The most distinctive residue at this site is a phenylalanine in a loop of an archaeal acylphosphatase, with side chains from two helices of a 91-residue minibinder gathered around it. Every structure and outcome here comes from a model's prediction, and none from the bench.

The target sequence: MKRVHIFISGIVQGVFFRSNIKEKANKLNLKGFVKNLPNGKVEAIFEGKEENINEILKFCKKGPSGANIKDVEIKEGKVNNEFNSFEVRY

The starting binder: SKRREMLEEMLRLAEYYLRTGKVPDIPPESFFKEYYERYLDDDEREIYDNMLIIQRTVKKLGGKLSPEERKIYRKTMKEVEERLKKRLEED

Predicted starting complex, target first:
Amino acid sequence: MKRVHIFISGIVQGVFFRSNIKEKANKLNLKGFVKNLPNGKVEAIFEGKEENINEILKFCKKGPSGANIKDVEIKEGKVNNEFNSFEVRY
Amino acid sequence: SKRREMLEEMLRLAEYYLRTGKVPDIPPESFFKEYYERYLDDDEREIYDNMLIIQRTVKKLGGKLSPEERKIYRKTMKEVEERLKKRLEED
């Protein structure tokens, strides 16, 4: 089990990114959240199996076809079982 | 229904953007904000949120989008239009 905290920059808001991340996270049985930040970045936390976290990170670095991903900052952390589901936060 | 009225208004806004590249003055924030949580499901709220983000960004930039921003937001608004039409057909 692994936990990552990420920040995605670029043209990443207003492109349906949060819902695509939620759909992918649910398929990968990941817990956490995704949120648009006031500074224009997308913030997400994923907890789950390392192989599934690696897969969703690949998705985040590519983005949905309408997004422009400039950078993905990744901070690894200790699993604390904080989440029961994956949510879009507003 | 209030839900249908909201979806139809959102569709008109998306179509106006696609036709003109302009964002109209939003109906009073109280109209969308008040009904947003009461009448729209999660998918419809997502549509609304993405439209709002584009409008705020275009307004902040005084309508001067880069070629890349213009392409990306046009693609989003086309997706918005398609989703809204599908939802209205199902209603």

That phenylalanine is the target's F16, in a loop that also carries I11, Q13, G14 and V15. The binder's third and fourth helices lie against this loop and reach the target's S19, S65, G66, N68 and Y90. Each round edits the running best binder and is compared with it.

## Round 1: Two sites on helix 4

Are I72→A and E79→K expected to strengthen or weaken binding? They are expected to strengthen it, and both carry forward.

The binder's I72 rests on the target's I11 and G66, while alanine only grazes I11, V15 and G66. Position 79 lies against the target's F16 with either charge, and the binder's E68 lets go of the target's I11 and N68. Less contact is no obvious route to a gain, though a smaller side chain may let the helix settle more comfortably.

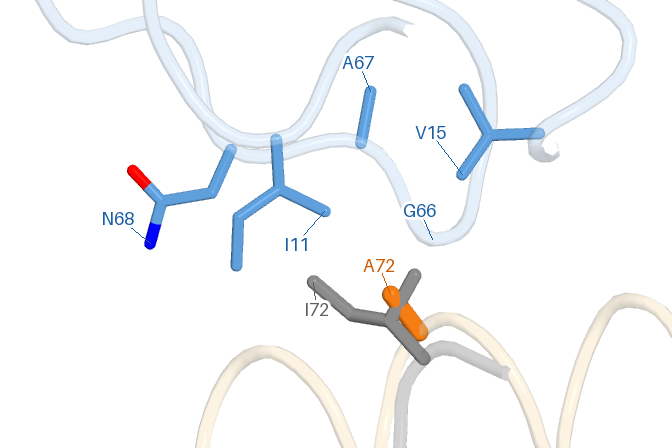
I72→A beside the target's I11, V15 and G66, with the old side chain gray, the new one orange and target residues blue. In every panel, a dashed line is a polar contact in that particular model; only those that persist from model to model count as bonds in the text.

## Round 2: A pair of glutamates

Is the variant with Y35→E and D42→E a poorer binder than the running best? No, it is predicted to be a better one, and it takes over.

Position 35, on helix 2, has no lasting contact either way. On helix 3, D42 has none either, but E42 forms a salt bridge with the target's K22. Glutamate's extra carbon plausibly brings the charge within reach, although the edits are not tested separately.

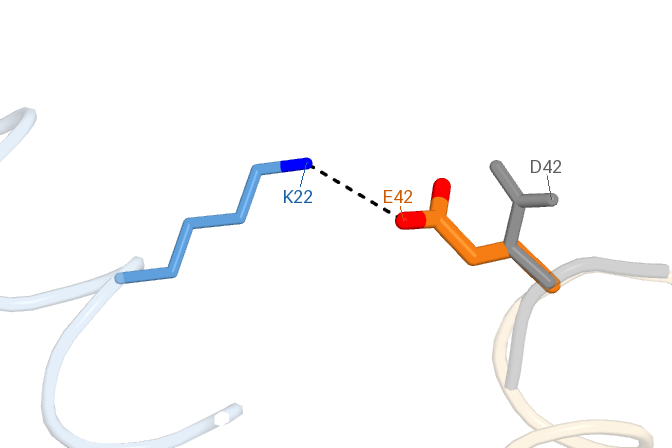
D42→E with the target's K22.

## Round 3: Positions 33 and 52

What do K33→S and L52→K do to affinity? The prediction leaves it about where it was, so neither is kept.

These positions, on helices 2 and 3, do not engage the target before or after, which fits the lack of effect.

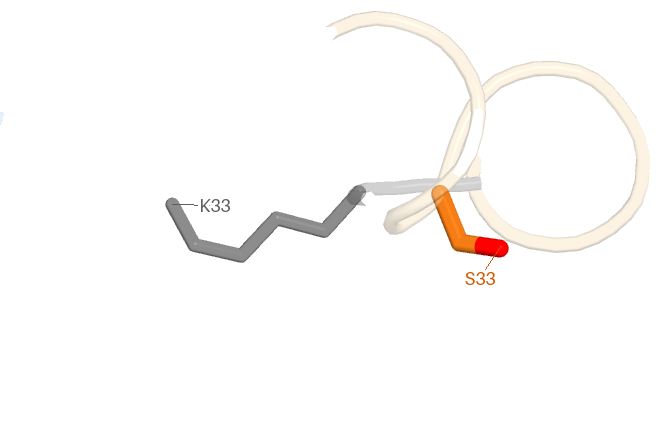
K33→S, with the old binder laid onto the new pose and no target residue close enough to draw.

## Round 4: Aromatics at 46 and 83

Does binding survive E46→Y and R83→W intact? No, it is predicted to weaken, and the pair is dropped.

On helix 3, E46 touches the target's F16 and hydrogen-bonds to S19. Tyrosine keeps these and spreads onto R18, V88 and Y90, while on helix 4 tryptophan loses R83's light touch on F16. Meanwhile the binder's N50 loses its packing on the target's G14 and its hydrogen bond to the V15 backbone. The new bulk may be levering the binder off the central loop.

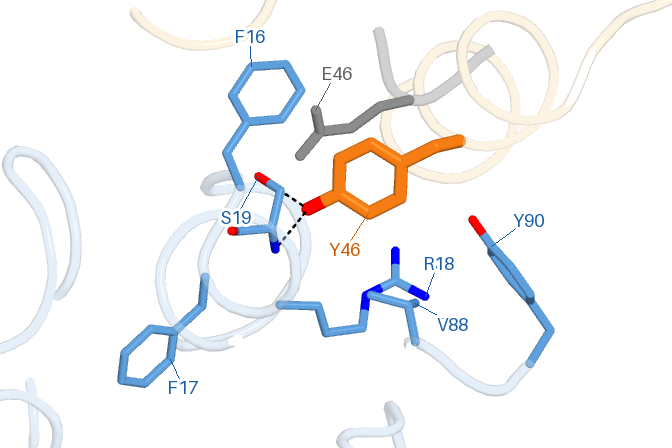
E46→Y among the target's F16, R18, S19, V88 and Y90.

## Round 5: Valine and histidine

So if we introduce D49→V and A72→H, does binding go down? Yes, the prediction drops steeply, and both are discarded.

D49, on helix 3, brushes the target's R18 and Y90, and A72 sits close to I11 and G66. The variant has no reliable pose from which to read contacts. Removing an acid near an arginine could hurt, as could crowding a ring into alanine's space.

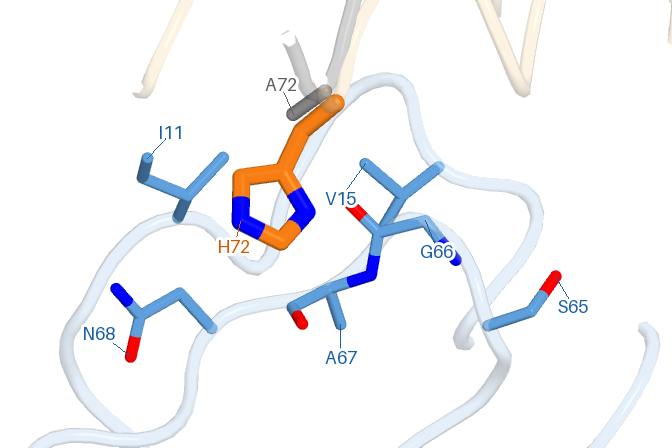
A72→H near the target's I11, V15, G66 and N68.

## Round 6: Charges at 55 and 74

Should Q55→R and R74→E enhance or reduce affinity? They are expected to do neither, and the running best stands.

Although these positions belong to helices 3 and 4, neither holds a contact with the target in either form.

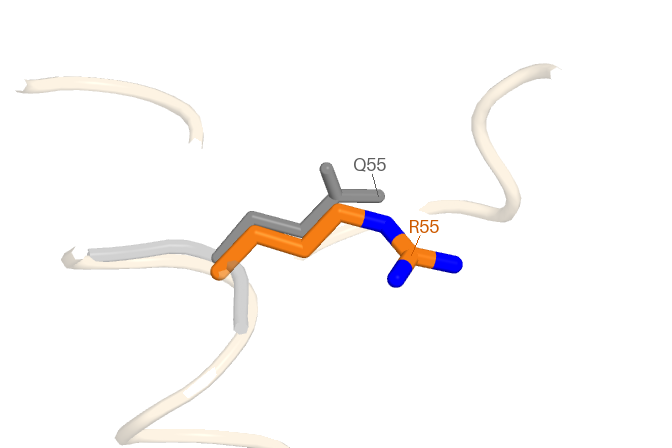
Q55→R, with no target residue near enough to show.

## Round 7: A pair of isoleucines

Do Y73→I and R83→I make a poorer binder? Yes, a much poorer one in the model, so neither stays.

On helix 4, Y73 skims the target's I11, Q13 and G14, and R83 skims F16. Neither isoleucine keeps those contacts. Such light touches hardly explain so large a loss, so tyrosine may also help support the binder's own fold.

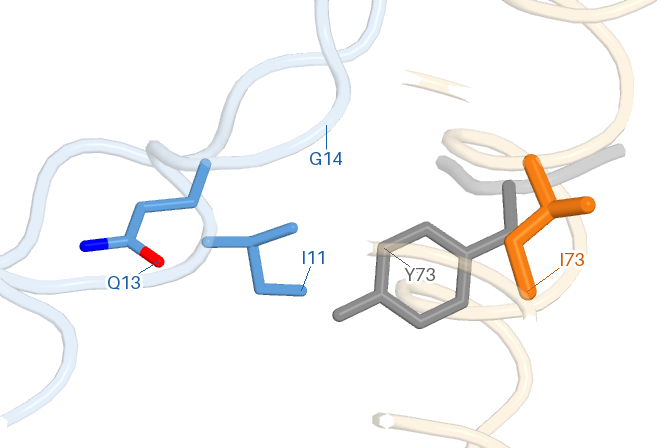
Y73→I with the target's I11, Q13 and G14.

## Round 8: Threonine and tryptophan

What happens to affinity with A72→T and R83→W? It is predicted to fall, and the pair is set aside.

Threonine sits more firmly than alanine on the target's I11 and G66, adding a hydrogen bond to the G66 backbone. The binder's E68 also regains its bond to the target's N68. However, W83 and the binder's V80 both lose touch with F16, suggesting that gains at the edge come at the centre's expense.

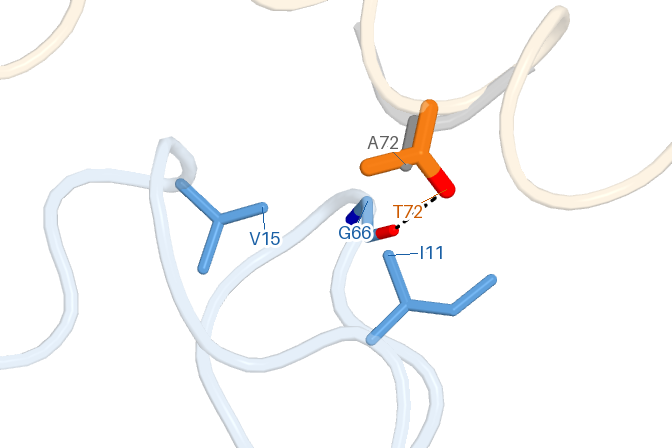
A72→T beside the target's I11, V15 and G66.

## Round 9: Rings on helix 4

Does binding come through T76→F and K79→Y intact? No, it is predicted to weaken drastically, and both are rejected.

T76 nestles against the target's G14 and F16 and hydrogen-bonds to the G14 backbone, while K79 lies along F16. With the rings in place, the model cannot settle on a pose. Phenylalanine lacks threonine's hydroxyl, and the two rings may be too large for this space.

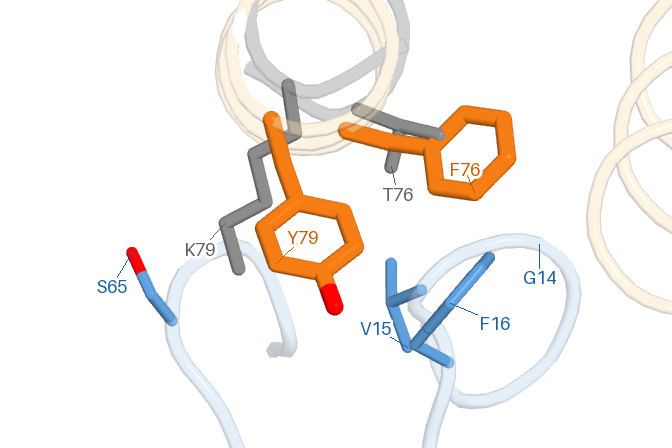
T76→F and K79→Y around the target's G14, V15, F16 and S65.

## Round 10: Two sites on helix 3

If we make E42→D and N50→H, does binding drop? Yes, sharply by the model's estimate, so the running best is unchanged.

E42 pairs with the target's K22, and N50 hydrogen-bonds to the backbone of V15 and F16. No trustworthy pose emerges for the variant. Aspartate made no bridge earlier, and histidine probably cannot reproduce the fit of asparagine's compact amide.

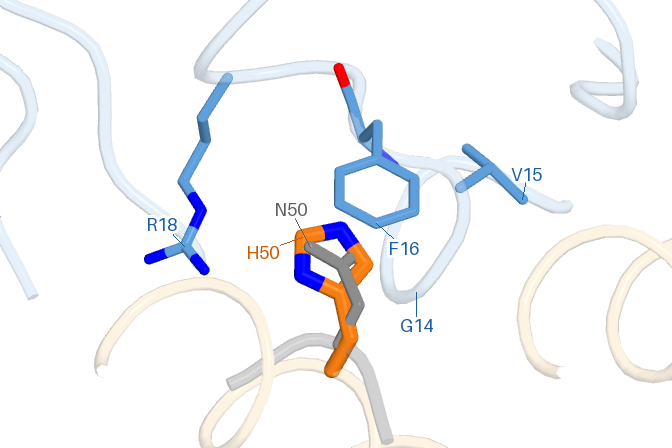
N50→H with the target's G14, V15, F16 and R18.

## Round 11: Positions 30 and 83

Are S30→E and R83→K expected to help or hurt? Neither: predicted binding is about the same, and they are not adopted.

Position 30, on helix 2, stays clear of the target. Lysine gives up R83's faint contact with the target's F16, so losing that contact probably does not explain the earlier declines on its own.

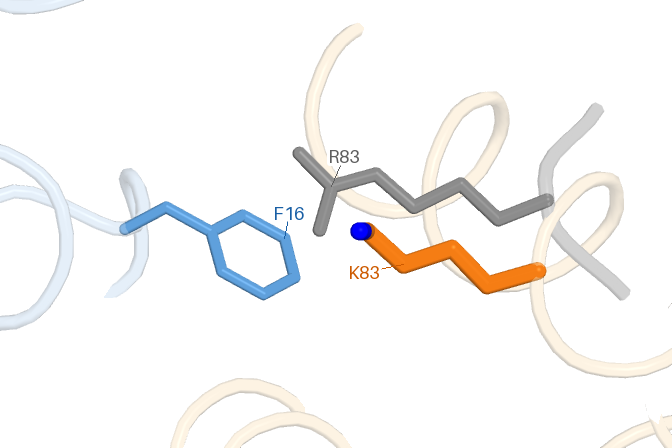
R83→K near the target's F16.

## Round 12: Valine and glutamate

Is the variant with N50→V and K79→E a poorer binder? Yes, it is predicted to be poorer, and it goes no further.

Valine still covers the target's G14 and F16, but its side chain cannot make asparagine's hydrogen bonds to the loop backbone. The binder's I47 also slips off F16, while position 79 keeps touching it. The missing bonds are a likely cause, though K79→E also reverses part of round 1.

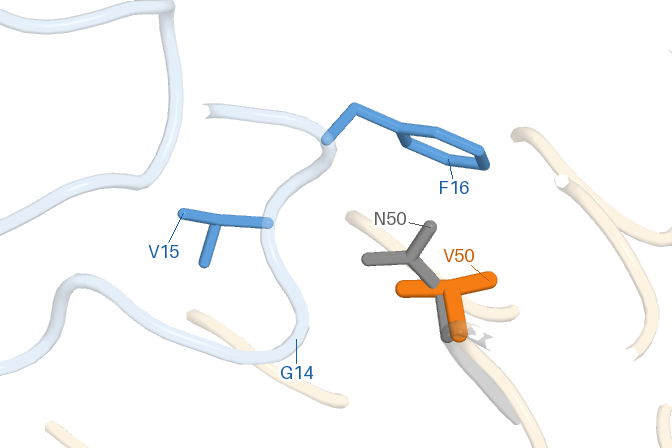
N50→V against the target's G14, V15 and F16.

## Round 13: Positions 46 and 72

What do E46→D and A72→L do to affinity? They reduce it in the model, and neither is retained.

The shorter D46 keeps its contact with the target's F16 and its hydrogen bond to S19, but no longer packs against S19. Leucine goes beyond alanine's light touch to press on the target's I11, G66, A67 and N68. Again, more contact at 72 accompanies a worse result, though either edit could be responsible.

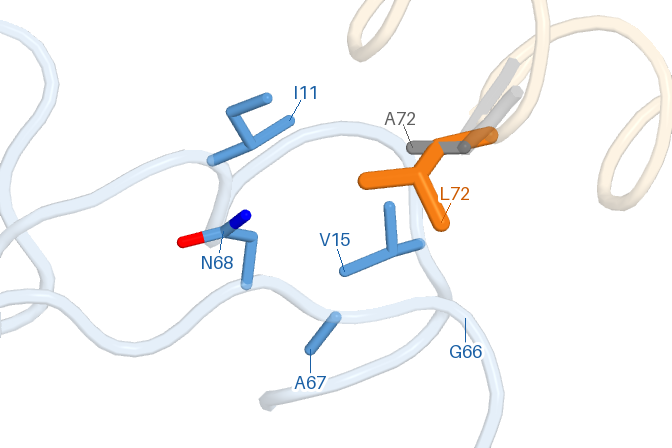
A72→L among the target's I11, G66, A67 and N68.

## Round 14: Positions 42 and 75

Does binding survive E42→F and K75→E? Yes, it is predicted to improve, and this variant becomes the running best.

F42 trades the salt bridge for packing on the target's K22 and V88, where a ring can cover lysine's hydrocarbon stem and the valine. On helix 4, E75 touches and hydrogen-bonds to the target's S65, as K75 did. The binder's E46 also shifts from packing on the target's F16 and S19 to a salt bridge with R18 and a hydrogen bond with Y90. Any of these changes could contribute.

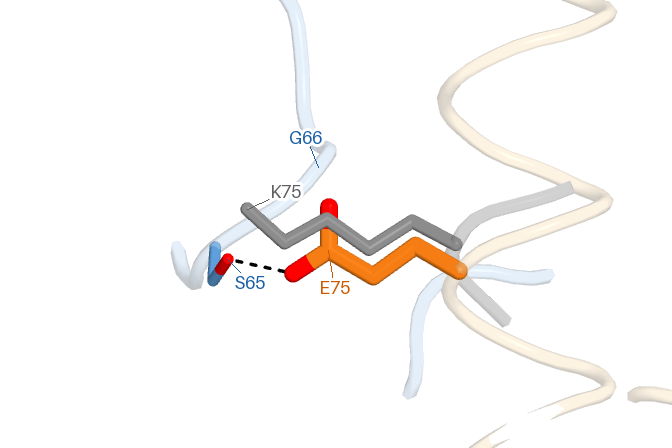
K75→E beside the target's S65 and G66.

## Round 15: Glutamate and threonine

So if we introduce F42→E and I53→T, does binding go down? Yes, predicted binding falls, and the edits are left behind.

E42 restores the bridge to the target's K22 but gives up V88, and the binder's E46 swings from R18 and Y90 back to F16 and S19. This hints that position 42 influences how E46 sits. On helix 3, T53 touches the target's Q13 and G14 as isoleucine did, though with less nonpolar surface, and the binder's D49 gains contact with Y90.

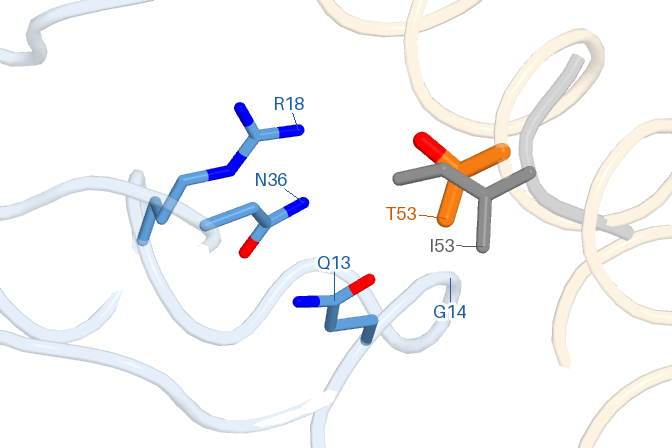
I53→T with the target's Q13, G14, R18 and N36.

## Round 16: Positions 33 and 74

Are K33→S and R74→E expected to raise or lower affinity? They are expected to do neither, so the running best remains.

As in their earlier pairings, neither position engages the target with its old or new side chain.

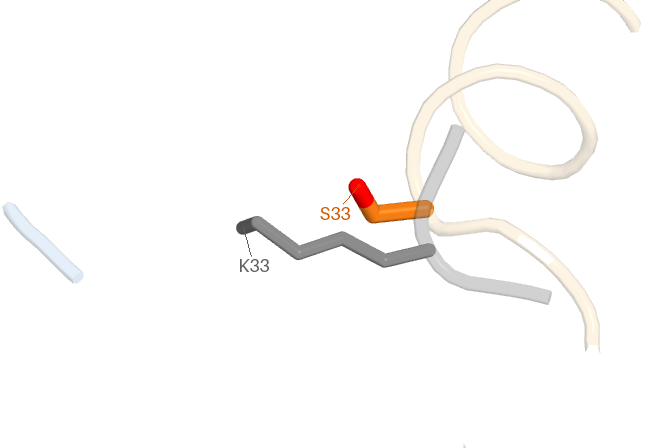
K33→S, with no target residue close enough to appear.

## Round 17: Neighbours on helix 4

Do E75→K and T76→S give a poorer binder? Yes, a far poorer one is predicted, and both are dropped.

K75 only brushes the target's S65 and G66, without E75's hydrogen bond to S65. S76 keeps the bond to the target's G14 backbone but loses threonine's packing on G14 and F16. Since lysine served at 75 in earlier running bests, the missing methyl group is the stronger suspect.

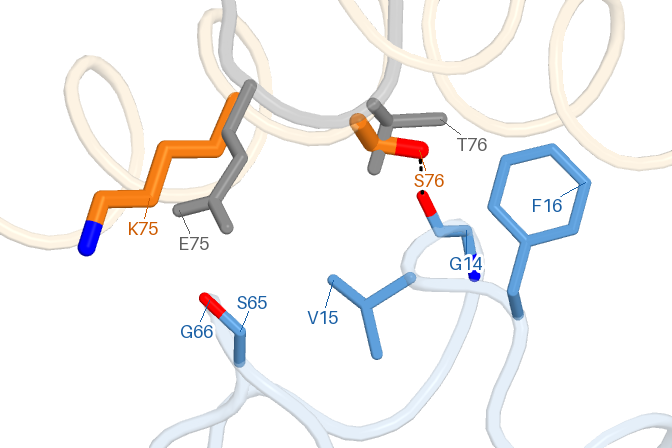
T76→S and E75→K near the target's G14, F16, S65 and G66.

## Round 18: Glutamine and methionine

What do F42→Q and I53→M do to affinity? They are predicted to cut it severely, and neither is kept.

Q42 hardly reaches the target's K22 and loses V88. M53 only skims the target's Q13, G14 and N36, where isoleucine sat firmly on Q13 and G14. The binder's E46 and Y73 gain contact with the target's F16 and I11 respectively, but that apparently cannot offset two flexible side chains fitting loosely.

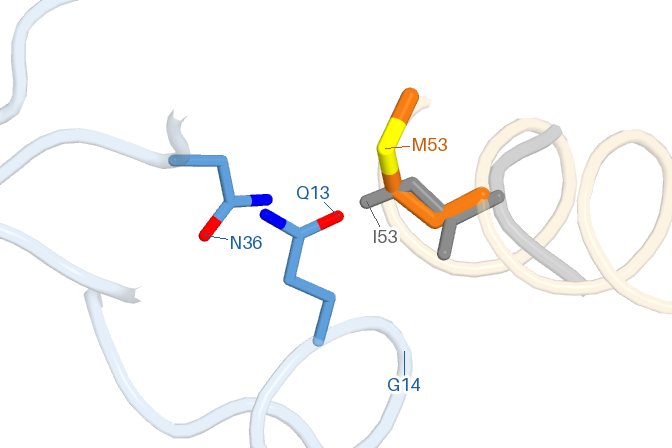
I53→M beside the target's Q13, G14 and N36.

## What this target wants

The best design overall comes from round 14 and carries Y35→E, D42→F, I72→A, K75→E and E79→K. It has a confidently modelled interface and is predicted to bind far better than the start.

The final binder: SKRREMLEEMLRLAEYYLRTGKVPDIPPESFFKEEYERYLDFDEREIYDNMLIIQRTVKKLGGKLSPEERKAYRETMKKVEERLKKRLEED

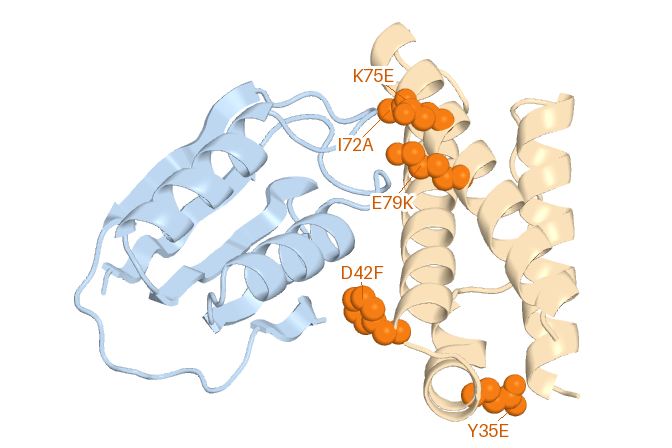
The whole final complex, with the target pale blue, the binder pale orange and side chains that differ from the start as orange spheres.

Because edits come in pairs, preferences at single positions are inferences. Above all, the predictions favor a close fit to the target's G14–F16 loop. On the binder, that means asparagine at 50 to bond with the backbone, threonine at 76 for both its hydroxyl and its methyl, and isoleucine at 53 against the target's Q13 and G14. The binder's I47, K79, V80 and R83 complete the surround of F16.

Farther out, the predictions favor phenylalanine at 42 over the target's K22 and V88, and acids at 46 and 49 to pair with R18. Glutamate at 75 suits the target's S65, while a small residue at 72 and the original tyrosine at 73 look preferable near I11.

Avoid enlarging 72, placing aromatic rings at 46, 76, 79 or 83, or adding peripheral contacts that loosen the hold on the central loop. The changes tried at 30, 33, 52, 55 and 74, which make no steady contact with the target, leave predicted binding about the same.